# Minibinder edits against a VapC family ribonuclease

The target was a VapC toxin family PIN domain ribonuclease from a Candidatus Verstraetearchaeota archaeon.

Target sequence: MRRVVVDSSVIVKWAIPEDFSENAVKILRDMGLGVVSLYAPTLALSEVSNVLWKYVLKGFLTSDQAKKAIDLISSIDVSYVKEDWRQLEDALAIALDESISVYDALYVVLAKELNAELVTADEKLYQYAKKRVNAFFISSYR

Starting binder: MLTREEKAERDERILALHEFKLEILFRWFEEKARAGDDDDDDELEDLQREILEVWIEYVAVRREARRQ

Backbone model:
């Protein structure tokens, strides 16, 4: 069974009709068939919630829709991994070296530790991550 | 390996996600069509196409779920 780390850009697309929503659904179908197991750092919970909040502010979602989206997403069987200080030290080193956020670097650290693929719809994260881990932009998810 | 019950619950969640996406898309379409903005027809056509795509995915998921 393949291990796949997903970020908030992928997770949101399971509930919200955005570009690459079909590709995100394929990941979810593969999990449901037992082909992959899904992981994310606990940071992703906050990031998803913040994206939904912005969508309400922009009028794309109502408050009730944002709450329903969280309920639906929370029911999906993703293993949320709590970071520790050793992982954060590694993430900080990457962030300083590559001029990316510690938050983005955490996804790379988790993927390395799990021997997992990293799938993202964030082009900037993808361009960095592909140098360090087995990373795919969401349109290339197989 | 998932049990039969776990697979059924998983399938139900996936179907609910697709239903929710359709709910959002129909709201966007109705709001755009009603607003009387001098919207171009292109945006309404884009929404119709996305509705169709999500519906096709929904049907495919439902068909696979029934085969288990």

Nothing was measured, so all structures and binding effects here are computed predictions.

## E5A+R62A

Binder E5, in helix 1, and R62, in helix 2, had no lasting contact with the target. The pair of edits was predicted to be binding-neutral, and the starting binder remained the best design so far. Neither alanine engaged the target, so these positions probably contributed little.

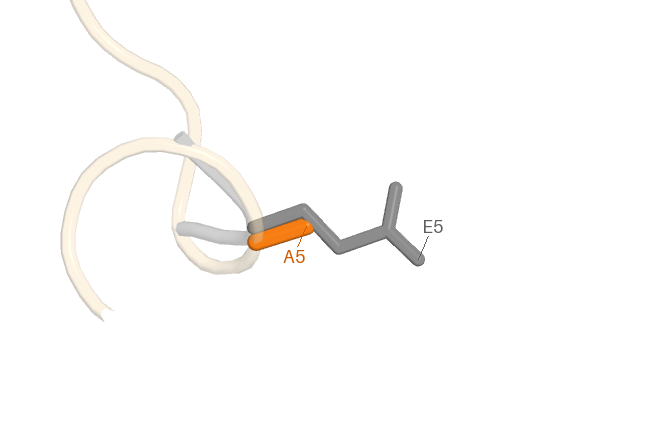
E5A, with no target residue near enough to draw; close-ups show old side chains in gray, new ones in orange and target residues in blue. In every panel, a dashed line is a polar contact in that particular model; only those that persist from model to model count as bonds in the text.

## R13Y+L25F

In binder helix 1, R13 lay against target S75 and hydrogen-bonded to its backbone, while L25 rested on target P17. The variant was predicted to lower affinity sharply and was dropped. It could not be placed reliably on the target. A lost hydrogen bond or crowding by either new ring might have been responsible.

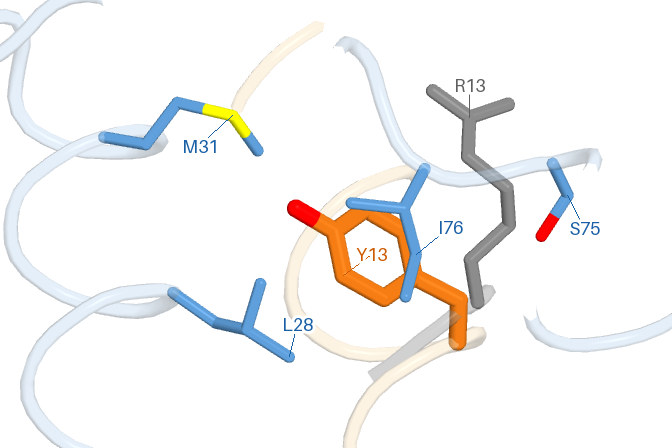
R13Y with target L28, M31, S75 and I76.

## R27I

Binder R27, late in helix 1, touched target T62 and hydrogen-bonded to Q65 and the F60 backbone. The modelled complex bound far less tightly than with the best design so far, so R27 stayed. No dependable binding mode emerged. An isoleucine side chain cannot form hydrogen bonds, which suggested that this site needed a polar group.

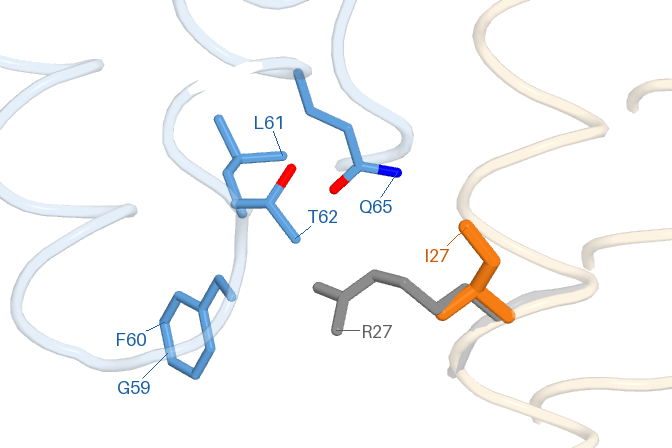
R27I, overlaid on the earlier pose, with target F60, T62 and Q65.

## F20S+K21Q

In mid-helix 1, binder F20 nestled among target A15, Q65, K68, A69 and L72. Binder K21 touched target A15, I16 and P17 and hydrogen-bonded to S21 and the K13 backbone. With both edits, the binder was predicted to fall far short of the best design so far, and they were discarded. Its placement was uncertain. Serine would leave the ring's largely nonpolar seat empty, a plausible cause, although this variant did not separate the edits.

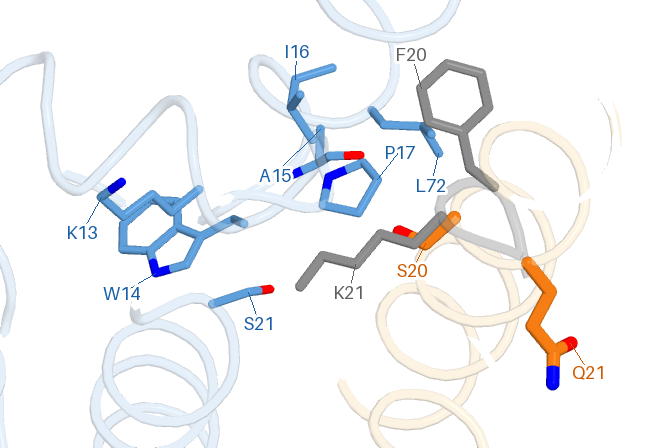
F20S+K21Q, overlaid on the earlier pose, with target K13, A15, P17, S21 and L72.

## K21E+E64R

Binder K21 hydrogen-bonded to target K13 and S21, while E64, in helix 2, only grazed target R29. These charge reversals were a large predicted loss and were not kept. No trustworthy complex formed. Glutamate cannot donate a hydrogen bond to a backbone carbonyl, and the new arginine might have repelled R29; either could have mattered.

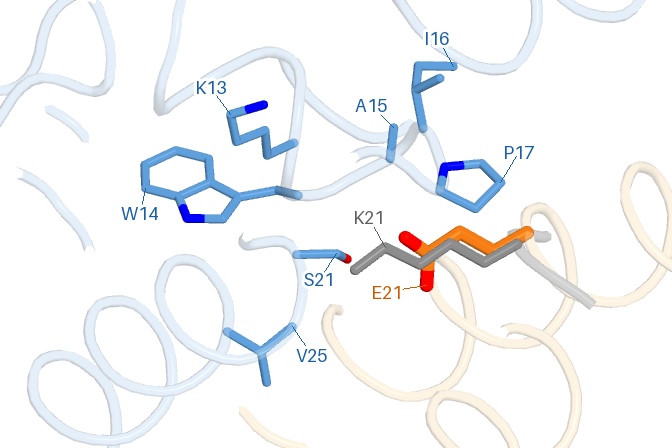
K21E, overlaid on the earlier pose, with target K13, A15, P17 and S21.

## I14V

Binder I14, in helix 1, brushed target L28. The variant was classed as affinity-preserving in the prediction, and I14 stayed. Valine made a similarly faint contact with target V25. Removing one carbon while staying nonpolar apparently cost little.

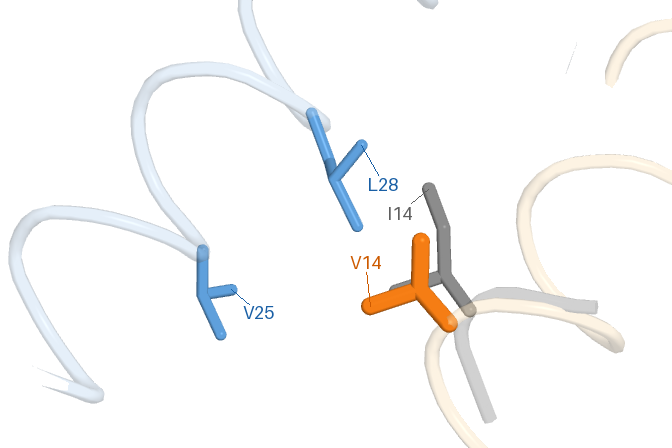
I14V with target V25 and L28.

## F20L+E57Q

Binder F20 sat between target A15 and L72, and E57, in helix 2, lay against the similarly charged target E22. The complex was computed to bind far less tightly, and the variant was set aside. Its arrangement was unresolved. Any relief of repulsion was perhaps outweighed by leucine filling the flat ring's space poorly, though neither edit was tested alone.

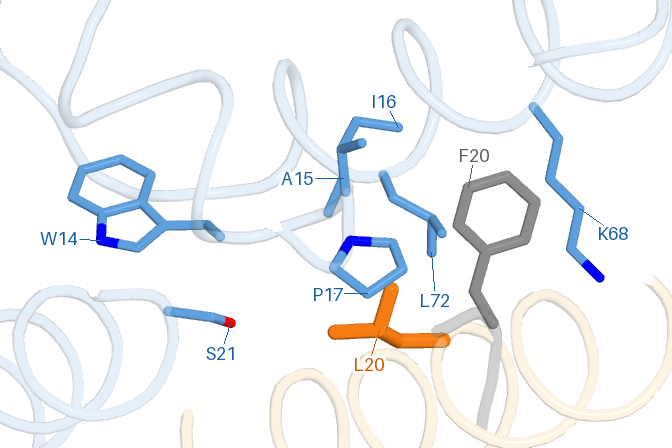
F20L, overlaid on the earlier pose, with target A15, K68 and L72.

## F20A+L25F

Binder F20 reached across to target L72, and L25 covered target P17. With these edits, the modelled binder badly underperformed the best design so far, so neither was retained. It found no convincing position. A ring at 25 evidently could not stand in for the one at 20, but either edit might have done the damage.

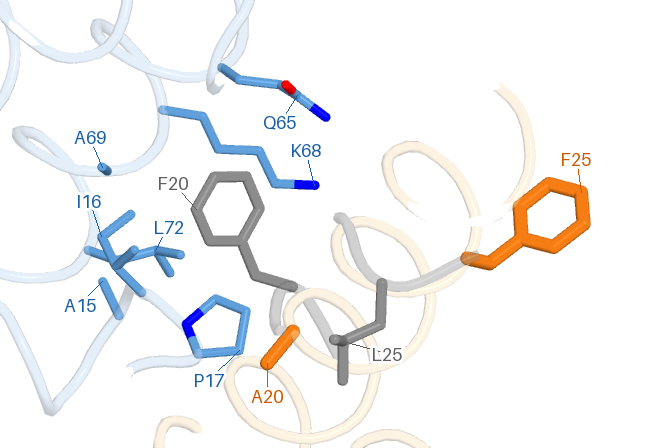
F20A+L25F, overlaid on the earlier pose, with target A15, P17, A69 and L72.

## F20Y+E57K

Binder F20 had target A15 and A69 among its neighbours, while E57 faced target E22. The pair was a large loss for predicted binding and was rejected. No reliable contacts could be read. Lysine should complement E22, so tyrosine's hydroxyl in a snug, nonpolar site was a suspect, but the blame could not be assigned.

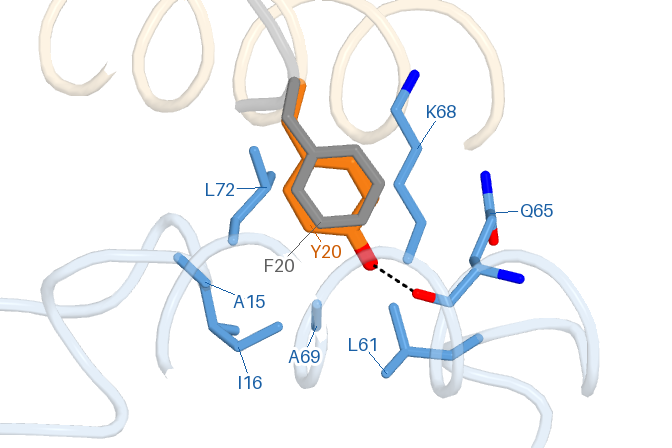
F20Y with target A15, L61, Q65, A69 and L72.

## I24Q+V61I

Binder I24, in helix 1, bridged target P17 and L61, while V61, in helix 2, skimmed target R29. The variant was predicted to lower affinity and was not adopted. Binder Q24 kept P17 but lost L61, and I61 made no consistent contact.

Elsewhere, binder K21 slipped off target I16 and P17, and binder W28 lost its hydrogen bond to the target F60 backbone. Binder E50 and E53 gained contacts with target S21 and E22, respectively. A polar amide on a nonpolar patch may have unsettled helix 1, though V61I could have contributed.

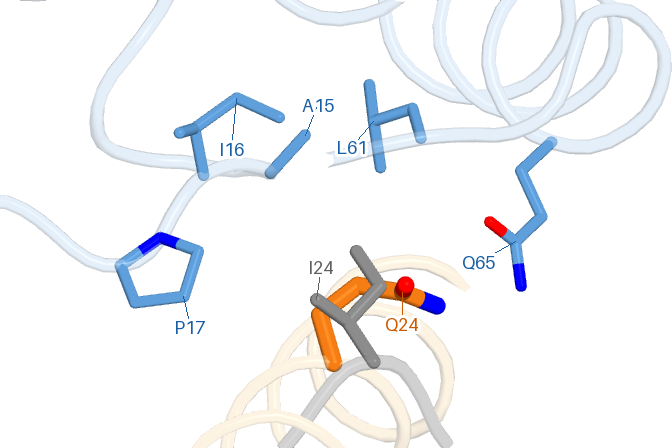
I24Q with target P17, L61 and Q65.

## F20R+L25N

Binder F20 and L25 made nonpolar contacts with target L72 and P17, respectively. The complex was expected to bind far less tightly than with the best design so far, and both edits were abandoned. The model settled on no clear placement. Burying either polar group was probably costly, and arginine would also bring a positive charge near target K68.

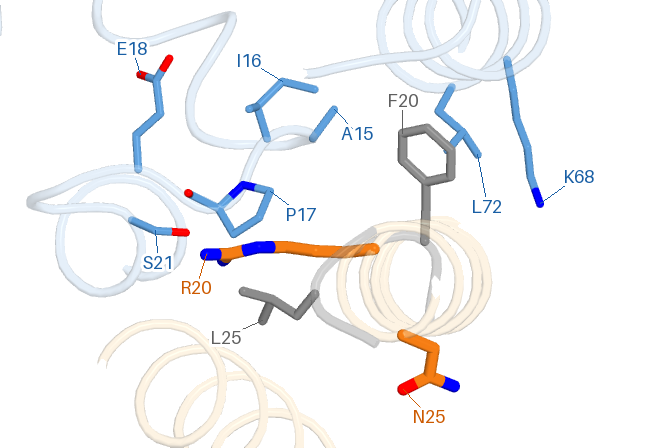
F20R+L25N, overlaid on the earlier pose, with target P17, K68 and L72.

## F20H

This edit changed only binder F20, the ring beside target A15, A69 and L72. With histidine in place, the binder was predicted to trail the best design so far by a wide margin, so F20 stayed. No credible complex emerged. This isolated the position's importance: a smaller, more polar ring was not enough, suggesting that the site needed phenylalanine's shape and hydrophobicity.

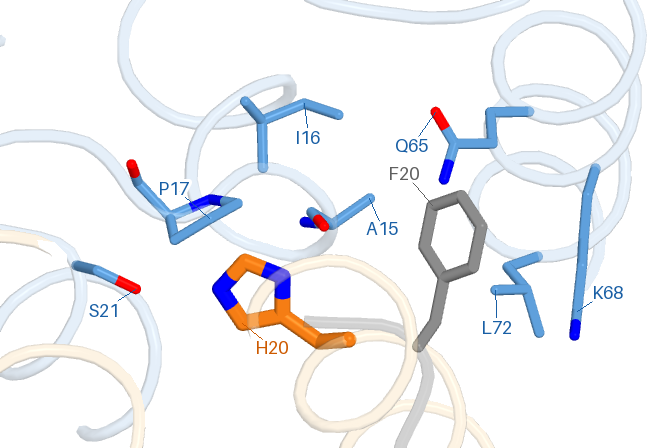
F20H, overlaid on the earlier pose, with target A15, Q65, K68 and L72.

## H18L+K21Q

Binder H18, in helix 1, leaned on target V25, and K21 hydrogen-bonded to target S21 and the K13 backbone. The pair was a large predicted gain and became the best design so far.

Binder L18 kept the V25 contact. Q21 gave up target I16 and S21, but still touched A15 and P17 and hydrogen-bonded to the backbones of K13 and W14. Farther away, binder L2 met target G34, and binder R10 touched target M31 and hydrogen-bonded to its backbone.

Leucine probably suited the nonpolar valine, and a neutral amide could satisfy backbone groups without burying a charge. Neither edit was isolated, but this result pointed to F20S as the likely problem in F20S+K21Q.

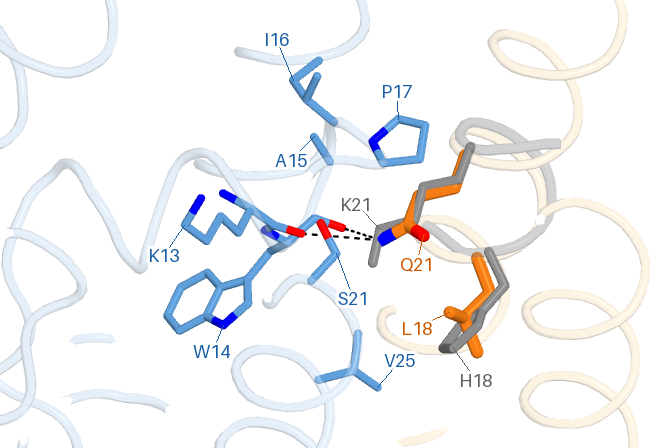
H18L+K21Q with target K13, W14, A15, P17 and V25.

## I14T+R27T

In the H18L+K21Q design, binder I14 sat against target L28, and R27 contacted target F60, T62 and Q65. The variant was predicted to preserve affinity, leaving the best design so far unchanged. Binder T14 only brushed target V25 and L28. T27 retained just the hydrogen bond to Q65, and binder I24 shifted from target I16 to Q65. Threonine's hydroxyl may have supplied what isoleucine lacked at 27, although the surrounding design also differed.

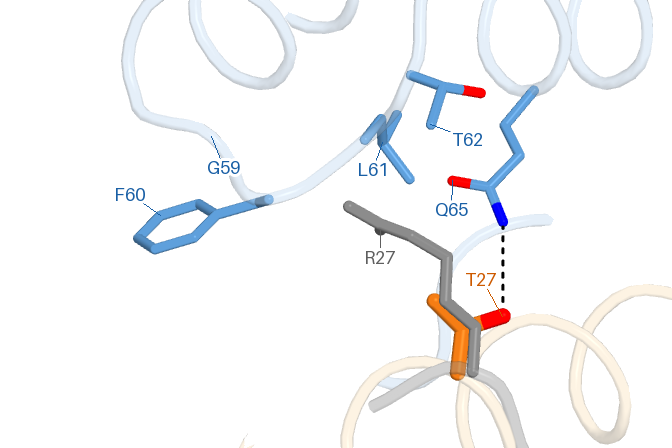
R27T with target F60, T62 and Q65.

## I14T

Here only binder I14, the partner of target L28, was replaced. The modelled complex bound less tightly than with the best design so far, so I14 stayed. Threonine again made only glancing contact with target V25 and L28, and binder I24 lost target I16. Since similarly sized valine had been tolerated in the starting binder, polarity was the likely cost. R27T had apparently offset it in the previous variant, perhaps through the contact between binder I24 and target Q65.

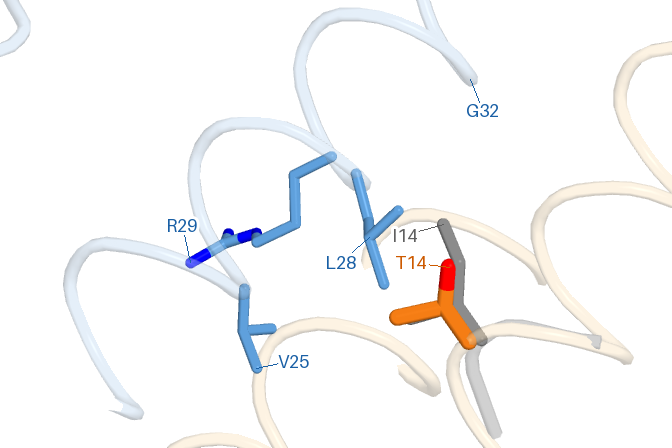
I14T with target V25 and L28.

## D11L

Binder D11, early in helix 1, had no persistent target contact. With D11L in place, the binder was predicted to outbind the best design so far, and the edit was kept. Leucine lightly touched target G32 and L33. Binder E64 traded its salt bridge with target R29 for contact with L33, binder E53 approached the like-charged target E22, and binder I24 lost target I16. Removing a charge beside nonpolar L33 may have helped, but these mixed changes did not fully explain the gain.

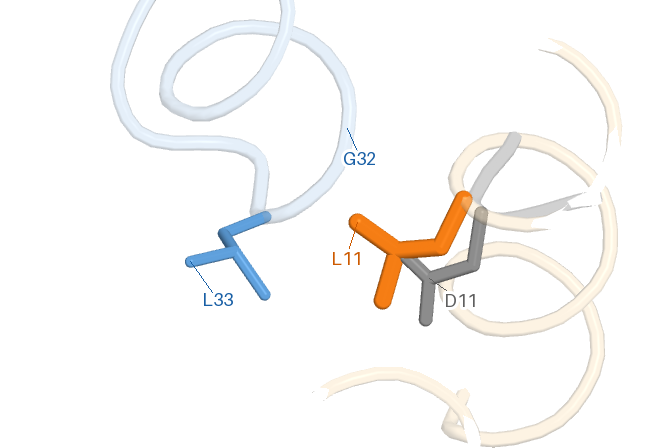
D11L with target G32 and L33.

## The final design

The best design overall carried D11L+H18L+K21Q. It had a confidently modelled interface and was predicted to bind far better than the starting binder.

Final binder: MLTREEKAERLERILALLEFQLEILFRWFEEKARAGDDDDDDELEDLQREILEVWIEYVAVRREARRQ

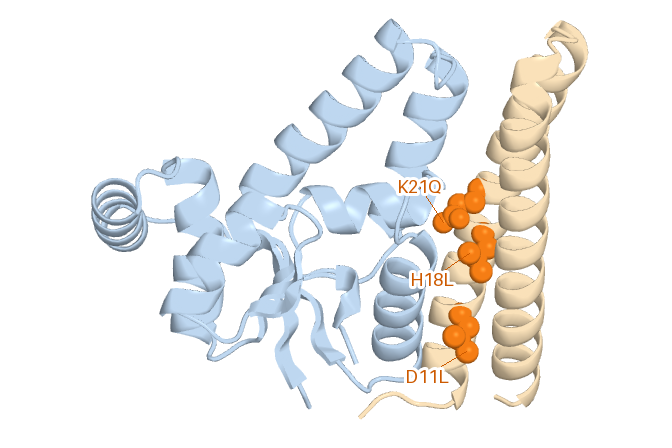
The final complex, with the target in pale blue, the binder in pale orange and the side chains changed from the start as orange spheres.

## What this target wants from a binder

The predictions favored a helix with a nonpolar face, centred on binder F20 against target A15, A69 and L72. Every variant replacing F20 fared far worse. Binder L17, never edited, covered target W14, A15, L72 and I76, while I24, L25 and W28 gathered around target P17. Nonpolar side chains also suited binder positions 11, 14 and 18, near target L33, L28 and V25, respectively.

Polar groups were favored where they could make hydrogen bonds: binder Q21, tested successfully alongside L18, to the target K13 and W14 backbone, and arginine or threonine at 27 to target Q65. Binder R10 and R13 held the target backbone at M31 and S75. Salt bridges joined binder R10, E23 and E57 to target D77, K68 and R29, respectively, though their individual value was not established.

The predictions argued against replacing F20, placing isoleucine at 27 or introducing threonine alone at 14. With less certainty, because the edits came in pairs, they also disfavored tyrosine at 13, glutamate at 21, glutamine at 24, and phenylalanine or asparagine at 25.